Student: What is the target, and where is its site?

Tutor: It is a DUF2087 domain-containing protein from Pseudonocardiaceae, possibly just one domain of it. The site spans helices, neighbouring loops and a little of a strand.

Student: The binder is an antibody Fv with heavy (HC) and light (LC) chains, and these are the starting sequences.

Target: MLPEYDKVVRTFIQDGHLVRFPARRGRRRLLLELIASSFEPGRRFPEREVNVVLRAWCAGGQADYVTLRRYLVDEGLLSREHGEYWRTGGWVPVTP

Starting design: VH: EVQLVQSGAEVKKPGSSVKVSCKASGGFSVISVISWVRQAPGQGLEWMGGITPVLRKANYAQKFQGRVTITADESTSTAYMELSSLRSEDTAVYYCARLDLMYGYNLDSWGQGTLVTVSS VL: NFMLTQPHSVSESPGKTVTISCTRSSGDIEYSFVYWYQQRPGSAPTTVIYRNDQLASGVPDRFSGSIDSSSNSASLTISGLKTEDEADYYCQSSEISGQSLVFGGGTKLTVL

Backbone model:
């Protein structure tokens, strides 16, 4: 990964938890892509399971997990319909 | 190509602890996860836990919660697994294996394994 | 919090086809990916199938993977069996976050 990505992760992720959201959308997008990797493509998640994952990311910090969920949907990383979520964006696998 | 090189075999007494190292030749990225999997003689694979080294985020299998500690030193590109309160049934080959979140949950690289023998 | 159940052993003759099953005890198998590993004696496992049905690099195309939602199971199928296919085979899947991995019990394949 690029050095700027590493710097953003180290600034906003402490001991495995998102401590706050970056103000700059570009930096925030990088973190959202990392967090979206928690949701394996091809799987559907009820909202309660999504919330369990996102609360774990936000535990102990000032980031609000509901805001995190909204960002993931707004950035097209997750999609939702009738209380179910699925992965629709983020990192494309790099083939060997 | 990522290669995982583990520390050498160990013989331990019951009640003691063992710490196995796993050095990654390409270093760690923010999306690398190092998993620890053991295999007792003649038995199957058993996931113990894993760590995302850059994030310092570790997860443990419920069976090993409280006895296993998984850590990483990013500066030396080395992950560690420490298992405490050893018993004879902990005799096994201990593997480290890597998954890259960009490729899903495939353990795509494995260390050579470390035999830990627990005997009096 | 689930188990993956595999037959303990299977055997078949060279040139024939074998199928190794992997049944998930709870939660729908179609909602997680299944990975298959081959392990020869004295060696670390290597991936043969990833994401249910994708062939790993360097693996012959006589290996294939599938899932069946009605039986909540995955299958590894090896056609045109060769003596070199004799090994232990493990399925693997994950829980919600993908950080809790679960292996099947393993299947010893004997090629007679």
């Amino acid at each position: 990964m690029l050095p700027e990505y590493d710097k953003v992760v180290r600034t906003f992720i402490q001991d495995g938890h998102l401590v706050r959201f970056p103000a700059r959308r570009g930096r925030r997008r990088l973190l959202l892509e990392l967090i979206a990797s928690s949701f394996e493509p091809g799987r559907r998640f009820p909202e309660r399971e999504v919330n369990v994952v996102l609360r774990a990311w936000c535990a102990g910090g000032q980031a609000d997990y509901v805001t995190l969920r909204r960002y993931l949907v707004d950035e097209g990383l997750l999609s939702r319909e009738h209380g179910e979520y699925w992965r629709t964006g983020g990192w494309v696998p790099v083939t060997p | 190509e990522v290669q995982l090189v583990q520390s050498g075999a160990e013989v331990k007494k019951p009640g003691s602890s063992v710490k196995v190292s796993c050095k990654a030749s390409g270093g760690f990225s923010v999306i690398s996860v190092i998993s620890w999997v053991r295999q007792a003689p003649g038995q199957g694979l058993e996931w113990m836990g894993g760590i995302t080294p850059v994030l310092r985020k570790a997860n443990y299998a419920q069976k090993f919660q409280g006895r296993v500690t998984i850590t990483a030193d990013e500066s030396t590109s080395t992950a560690y697994m420490e298992l405490s309160s050893l018993r004879s049934e902990d005799t096994a080959v201990y593997y480290c294996a890597r998954l890259d979140l960009m490729y899903g949950y495939n353990l795509d690289s494995w260390g050579q394994g470390t035999l830990v023998t627990v005997s009096s | 919090n689930f188990m993956l159940t595999q037959p303990h052993s299977v055997s078949e003759s060279p040139g024939k086809t074998v199928t190794i099953s992997c049944t998930r005890s709870s939660g729908d198998i179609e909602y997680s990916f299944v990975y298959w590993y081959q392990q020869r004696p004295g060696s670390a496992p290597t991936t043969v199938i990833y994401r249910n049905d994708q062939l790993a690099s360097g693996v012959p195309d006589r290996f294939s993977g599938s899932i069946d939602s009605s039986s909540n199971s995955a299958s590894l199928t090896i056609s045109g069996l060769k003596t070199e296919d004799e090994a232990d085979y493990y399925c693997q899947s994950s829980e919600i976050s993908g950080q809790s991995l679960v292996f099947g019990g393993g299947t010893k394949l004997t090629v007679l």

How should I read the results?

Tutor: Every structure and outcome here comes from a structural model, so each is a plausible prediction that no measurement has confirmed. Numbering is sequential along each chain, not by an antibody scheme. Each mutant is made from, and compared with, the best so far, which we call the working design.

Student: What does HC p.Ile31Phe/HC p.Met102Arg/LC p.Ser97Phe do?

Tutor: It is predicted to be deleterious. It puts aromatic rings in the binding loops CDR-H1 and CDR-L3, and a positive charge in CDR-H3. Neither the start nor this mutant can be placed reliably on the target, so contacts offer no explanation. The start remains the working design.

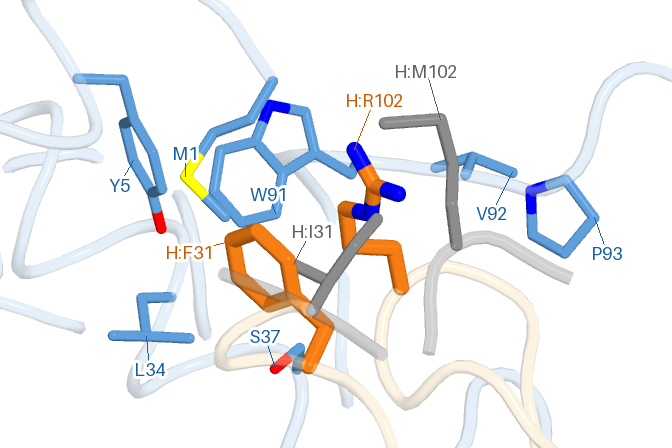
HC p.Ile31Phe/HC p.Met102Arg with target Leu34, Ser37 and Trp91; close-ups show old side chains in gray, new ones in orange and target residues in blue. Only one of the repeated predictions is pictured each time, with dashes for its possible hydrogen bonds; the text goes by what most predictions agree on, which may be fewer bonds.

Student: And HC p.Leu55Phe/LC p.Tyr31Phe/LC p.Ser32Ala?

Tutor: This too is predicted to be deleterious, and is dropped. A CDR-H2 leucine becomes a larger ring, and CDR-L1 loses hydroxyl groups. With the placement still uncertain, the cost cannot be traced to a contact.

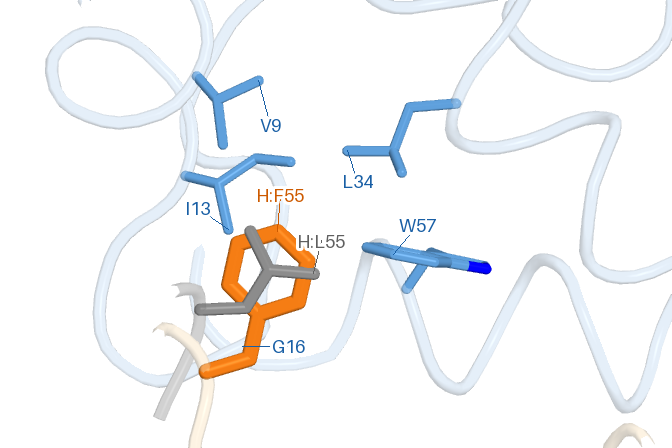
HC p.Leu55Phe with target Val9, Ile13, Leu34 and Trp57.

Student: How about HC p.Met102Val/LC p.Ser32Asp?

Tutor: The prediction is again deleterious. A flexible CDR-H3 methionine becomes short and branched, while CDR-L1 gains a negative charge. There is no dependable complex to interpret, and the start stays.

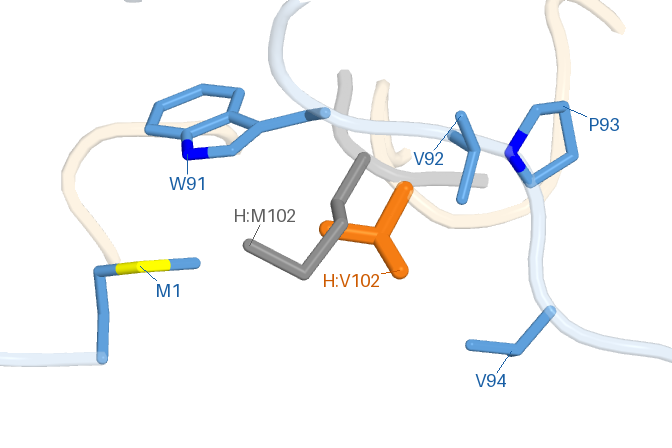
HC p.Met102Val with target Trp91, Val92, Pro93 and Val94.

Student: What comes of HC p.Val30Leu/HC p.Met102Arg/HC p.Tyr105Arg?

Tutor: It is predicted to be neutral, and is not kept. A longer aliphatic side chain in CDR-H1 and arginines in CDR-H3 leave the binder's position unresolved, so this says little about what those positions need.

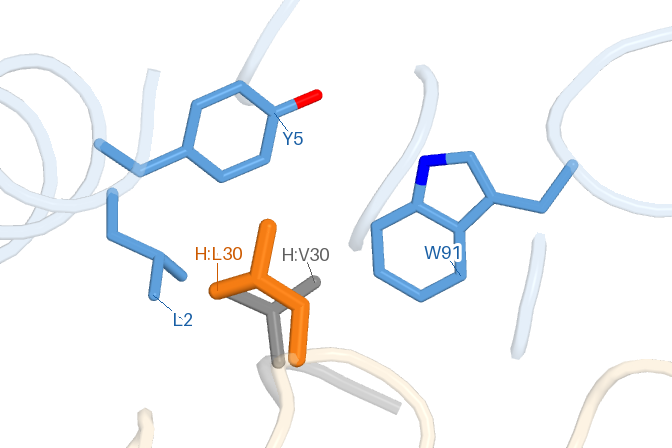
HC p.Val30Leu with target Leu2, Tyr5 and Trp91, the old binder overlaid on the new pose.

Student: And HC p.Tyr103Pro/LC p.Tyr31Trp?

Tutor: That pair is predicted to be deleterious. Proline restricts the CDR-H3 backbone, and tryptophan adds bulk to CDR-L1, but the modelled complex is too uncertain to implicate either. Neither is retained.

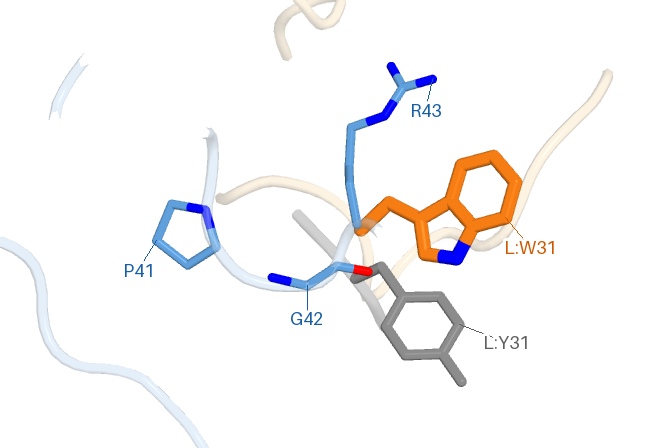
LC p.Tyr31Trp with target Pro41, Gly42 and Arg43, the old binder overlaid on the new pose.

Student: What about HC p.Leu101Arg/HC p.Tyr103Arg?

Tutor: It is predicted to be beneficial, and becomes the working design. The binder now takes a defined position. In CDR-H3, HC Arg101 lies against target Ser37 and hydrogen-bonds to it, and also has a backbone hydrogen bond with target Arg87. HC Arg103 only grazes target Pro41. Arginine offers a long stem for packing and hydrogen-bond donors that leucine's side chain lacks, which may suit HC 101, although the edits are not separated here.

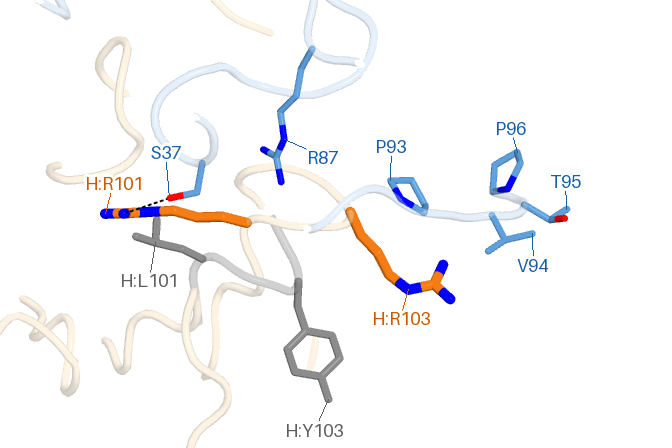
HC p.Leu101Arg/HC p.Tyr103Arg with target Ser37, Arg87 and Pro93 to Pro96.

Student: How does HC p.Arg56Asn/HC p.Arg103Glu/LC p.Phe33Tyr fare?

Tutor: It is predicted to be strongly deleterious, and is discarded. In the working design, HC Arg56 in CDR-H2 forms a salt bridge with target Asp6, despite the like charge of target Arg10 nearby. LC Phe33 in CDR-L1 rests on target Glu40, Gly42 and Arg43. The mutant removes the bridging charge, adds a hydroxyl to that ring and reverses the charge beside target Pro41. It no longer docks convincingly, and any of the edits could be responsible.

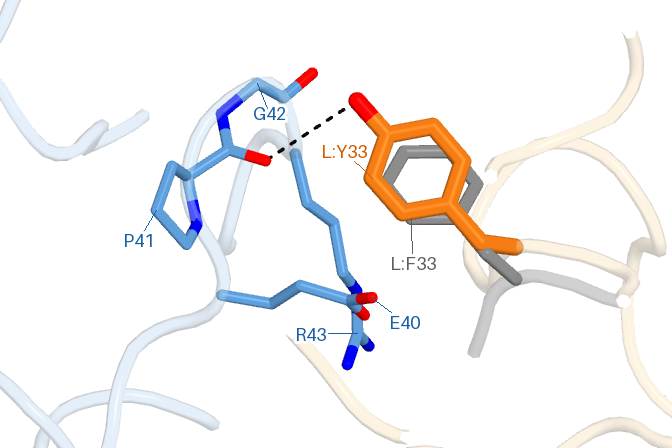
LC p.Phe33Tyr with target Glu40, Pro41, Gly42 and Arg43.

Student: And HC p.Ile31Leu/HC p.Arg103Tyr?

Tutor: This is predicted to be strongly beneficial, and both edits carry forward. HC Leu31 keeps isoleucine's contact with target Ser37 but not with Trp91. The restored HC Tyr103 skims target Pro41 as arginine did, and LC Ser97 now meets target Val53. These small changes do not readily explain so large a gain, but arginine at HC 103 is evidently dispensable.

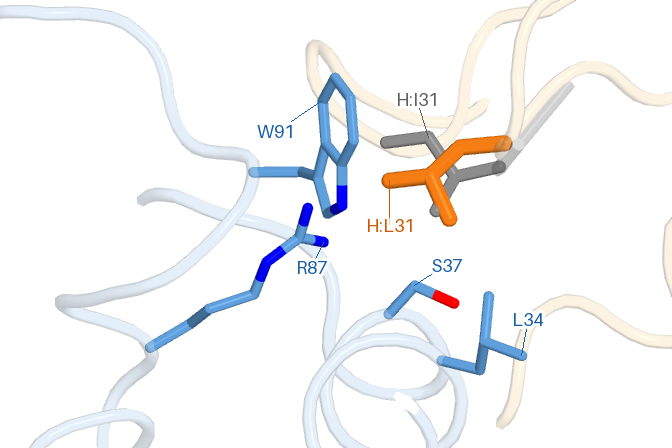
HC p.Ile31Leu with target Leu34, Ser37, Arg87 and Trp91.

Student: What happens with HC p.Arg101Glu/HC p.Tyr103Asn?

Tutor: A strongly deleterious effect is predicted, so the working design stands. HC Arg101, which sits against target Ser37 and has the backbone bond with Arg87, becomes shorter and acidic, and the ring near target Pro41 becomes a small amide. No reliable placement survives. A negative charge may be unwelcome on a surface bearing target Glu33 and Glu40, but the asparagine could also contribute.

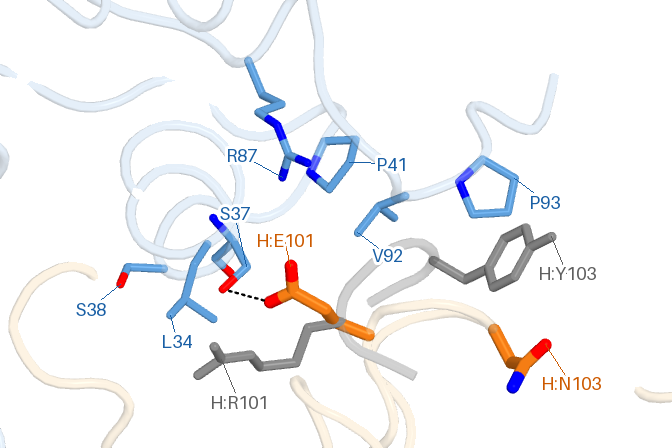
HC p.Arg101Glu/HC p.Tyr103Asn with target Ser37, Ser38, Pro41 and Arg87.

Student: And HC p.Phe28Ser/HC p.Tyr105Arg?

Tutor: It is predicted to be strongly deleterious as well, and is set aside. Serine in CDR-H1 loses the ring's contact with target Met1, as does HC Glu74 in the framework. HC Arg105 still bonds to the backbone of target Ser37 and Ser38 and leans on Glu40, but lacks tyrosine's backbone hydrogen bond with Glu40. New contacts, from HC Leu55 to target Leu34 and HC Arg101 to target Ser38, apparently do not compensate.

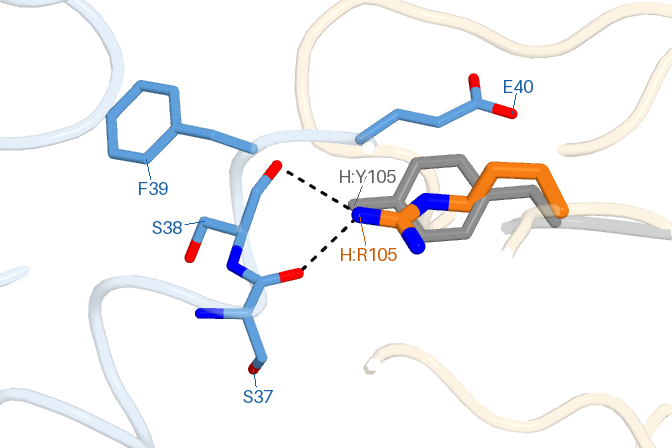
HC p.Tyr105Arg with target Ser37, Ser38, Phe39 and Glu40.

Student: What does HC p.Leu31Phe/HC p.Tyr103Met/LC p.Ile96Leu do?

Tutor: The combination is predicted to be beneficial, and all three edits enter the working design. HC Phe31 extends from target Ser37 to Glu33 and Leu34 along a helix. In CDR-L3, LC Leu96 retains target Glu49 and Val53 and adds Phe45 and Val52. HC Met103 stays at the fringe of target Pro41. A broader ring and a side chain that branches farther out plausibly cover these surfaces better, though no edit is isolated.

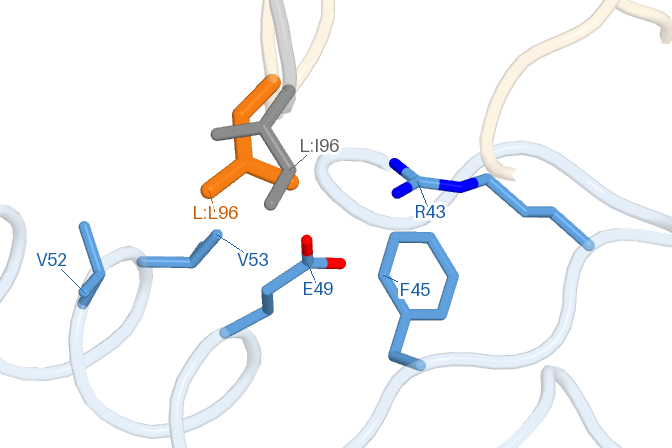
LC p.Ile96Leu with target Phe45, Glu49, Val52 and Val53.

Student: How about HC p.Met102Arg/LC p.Leu96Ile?

Tutor: That is predicted to be strongly deleterious, and is not adopted. HC Met102 lies along target Arg87, whereas arginine leaves it and merely brushes Pro41, perhaps because like charges repel. LC Ile96 loses target Val52. HC Phe31 also parts from target Glu33, and HC Tyr105 loses its bond to the backbone of target Phe39, so the changes extend beyond the edited positions.

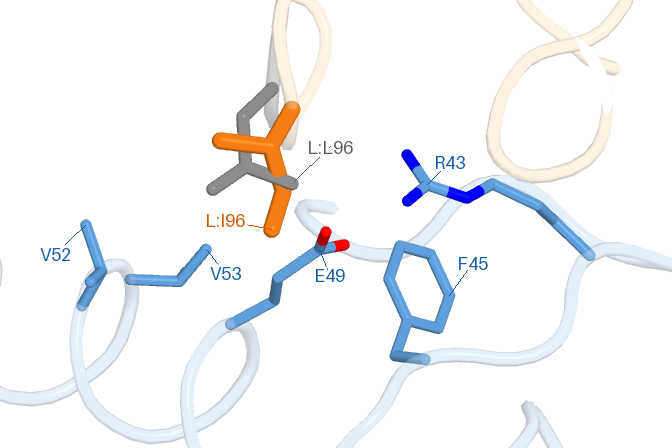
LC p.Leu96Ile with target Phe45, Glu49, Val52 and Val53.

Student: And HC p.Arg56Gly/HC p.Tyr105Ser/LC p.Tyr35His?

Tutor: The prediction is strongly deleterious, leaving the working design unchanged. Glycine cannot form the salt bridge with target Asp6. Serine is probably too short to replace HC Tyr105 against the backbone of target Ser37 to Phe39, and histidine in CDR-L1 may miss the hydrogen bond that LC Tyr35 makes with target Glu40. The whole placement becomes uncertain, so the blame cannot be divided.

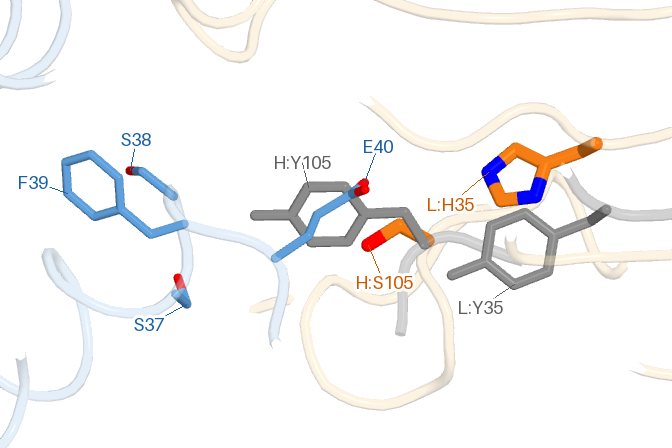
HC p.Tyr105Ser/LC p.Tyr35His with target Ser37 to Glu40.

Student: What about HC p.Gly104Ala/LC p.Tyr31Lys?

Tutor: It is predicted to be deleterious. In CDR-H3, alanine loses glycine's faint contact with target Glu40 and Pro41. LC Lys31 keeps the backbone hydrogen bond with target Arg43 and adds a salt bridge to Glu84. The binder shifts, however. HC Arg56 leaves target Asp6 and Arg10 to pair with Asp15, HC Leu55 and Lys57 reach target Gly16, and HC Phe31 loses target Glu33. New salt bridges need not improve the overall fit, and the mutant is dropped.

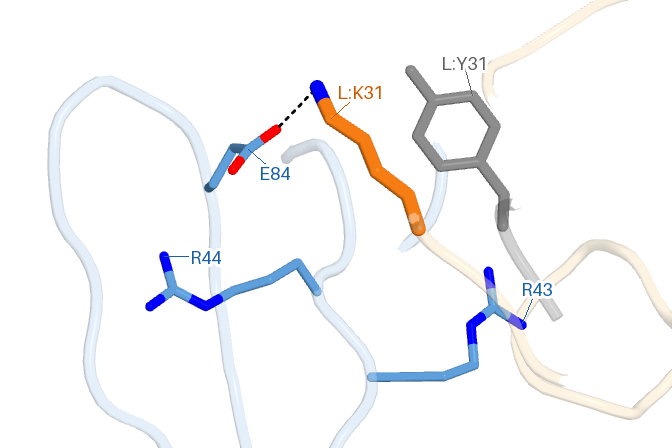
LC p.Tyr31Lys with target Arg43, Arg44 and Glu84.

Student: And LC p.Asp53Ser/LC p.Gln54Ile/LC p.Leu55Arg?

Tutor: These edits are predicted to be neutral together, and are not carried forward. The CDR-L2 positions involved have no consistent contact with the target before or after, which probably explains their tolerance of altered charge and shape.

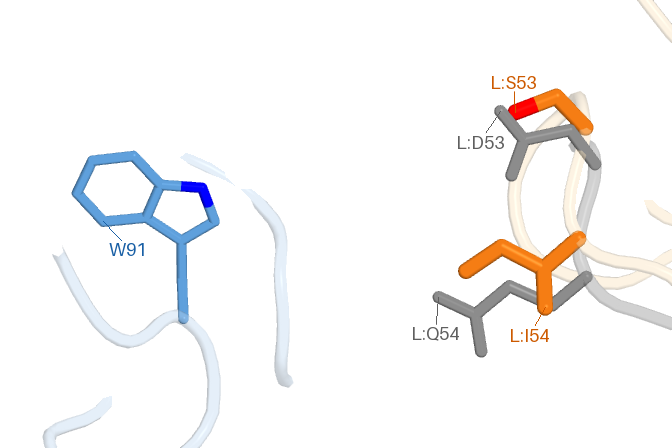
LC p.Asp53Ser/LC p.Gln54Ile with target Trp91.

Student: How does LC p.Ser94Val/LC p.Leu96Ile fare?

Tutor: It is predicted to be strongly deleterious, and is rejected. Valine loses serine's light touch on target Glu40, while LC Ile96 withdraws from target Phe45, Val52 and Val53 and only grazes Arg43 and Glu49. LC Ser97 loses target Val53, and HC Tyr105 its bond to the backbone of target Phe39. Both mutants restoring isoleucine do badly, suggesting that leucine fits better, although each carries another edit.

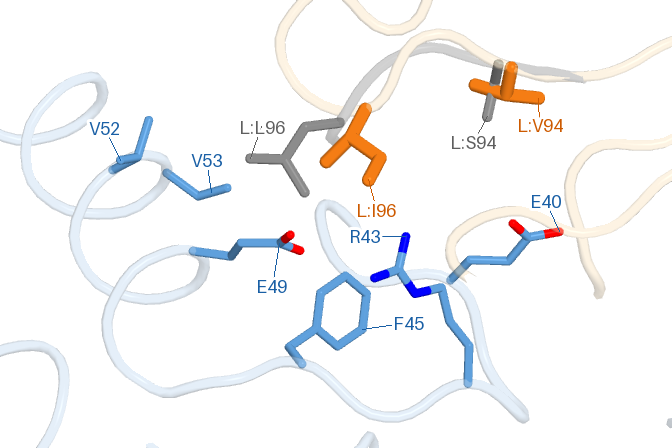
LC p.Ser94Val/LC p.Leu96Ile with target Glu40, Arg43, Phe45 and Val53.

Student: Which design is best overall?

Tutor: The one carrying HC p.Ile31Phe/HC p.Leu101Arg/HC p.Tyr103Met/LC p.Ile96Leu. Relative to the start, this set is predicted to be strongly beneficial, and its interface is modelled with confidence.

Final design: VH: EVQLVQSGAEVKKPGSSVKVSCKASGGFSVFSVISWVRQAPGQGLEWMGGITPVLRKANYAQKFQGRVTITADESTSTAYMELSSLRSEDTAVYYCARLDRMMGYNLDSWGQGTLVTVSS VL: NFMLTQPHSVSESPGKTVTISCTRSSGDIEYSFVYWYQQRPGSAPTTVIYRNDQLASGVPDRFSGSIDSSSNSASLTISGLKTEDEADYYCQSSELSGQSLVFGGGTKLTVL

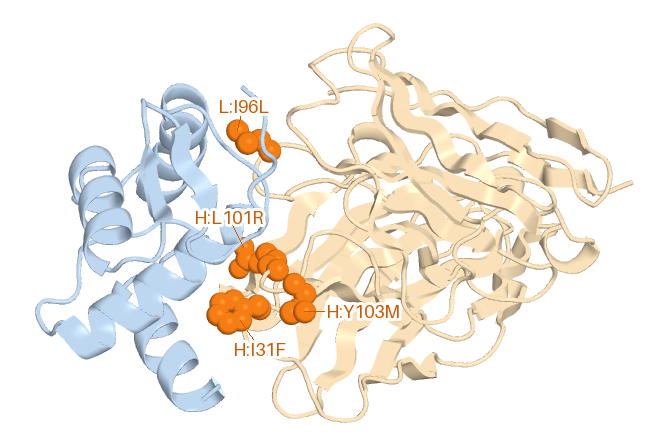
The whole final complex, with the target pale blue, the binder pale orange and side chains that differ from the start as orange spheres.

Student: So what does this target want from a binder?

Tutor: The predictions favor hydrogen bonding and aromatic packing along target Ser37 to Arg43. That means arginine at HC 101 against Ser37, tyrosine at HC 105 along the target backbone, tyrosine at LC 35 bonding to Glu40, and phenylalanine at LC 33 over the loop. LC Tyr31 and LC Arg51 add hydrogen bonds with target Arg43 and Pro41, respectively.

Around that centre, they favor well-fitted nonpolar side chains: phenylalanine at HC 31 on target Glu33, Leu34 and Ser37, methionine at HC 102 on target Arg87, and leucine at LC 96 on target Phe45, Val52 and Val53. HC Val30 and Leu55 cover further hydrophobic surface, and HC Arg56 pairs with target Asp6. HC 103 and LC 53 to 55 offer little direct contact.

They disfavor an acid at HC 101, arginine at HC 102, isoleucine at LC 96, and shrinking HC 28, 56 or 105. Because every mutant combines edits, each of these single-position preferences remains an inference.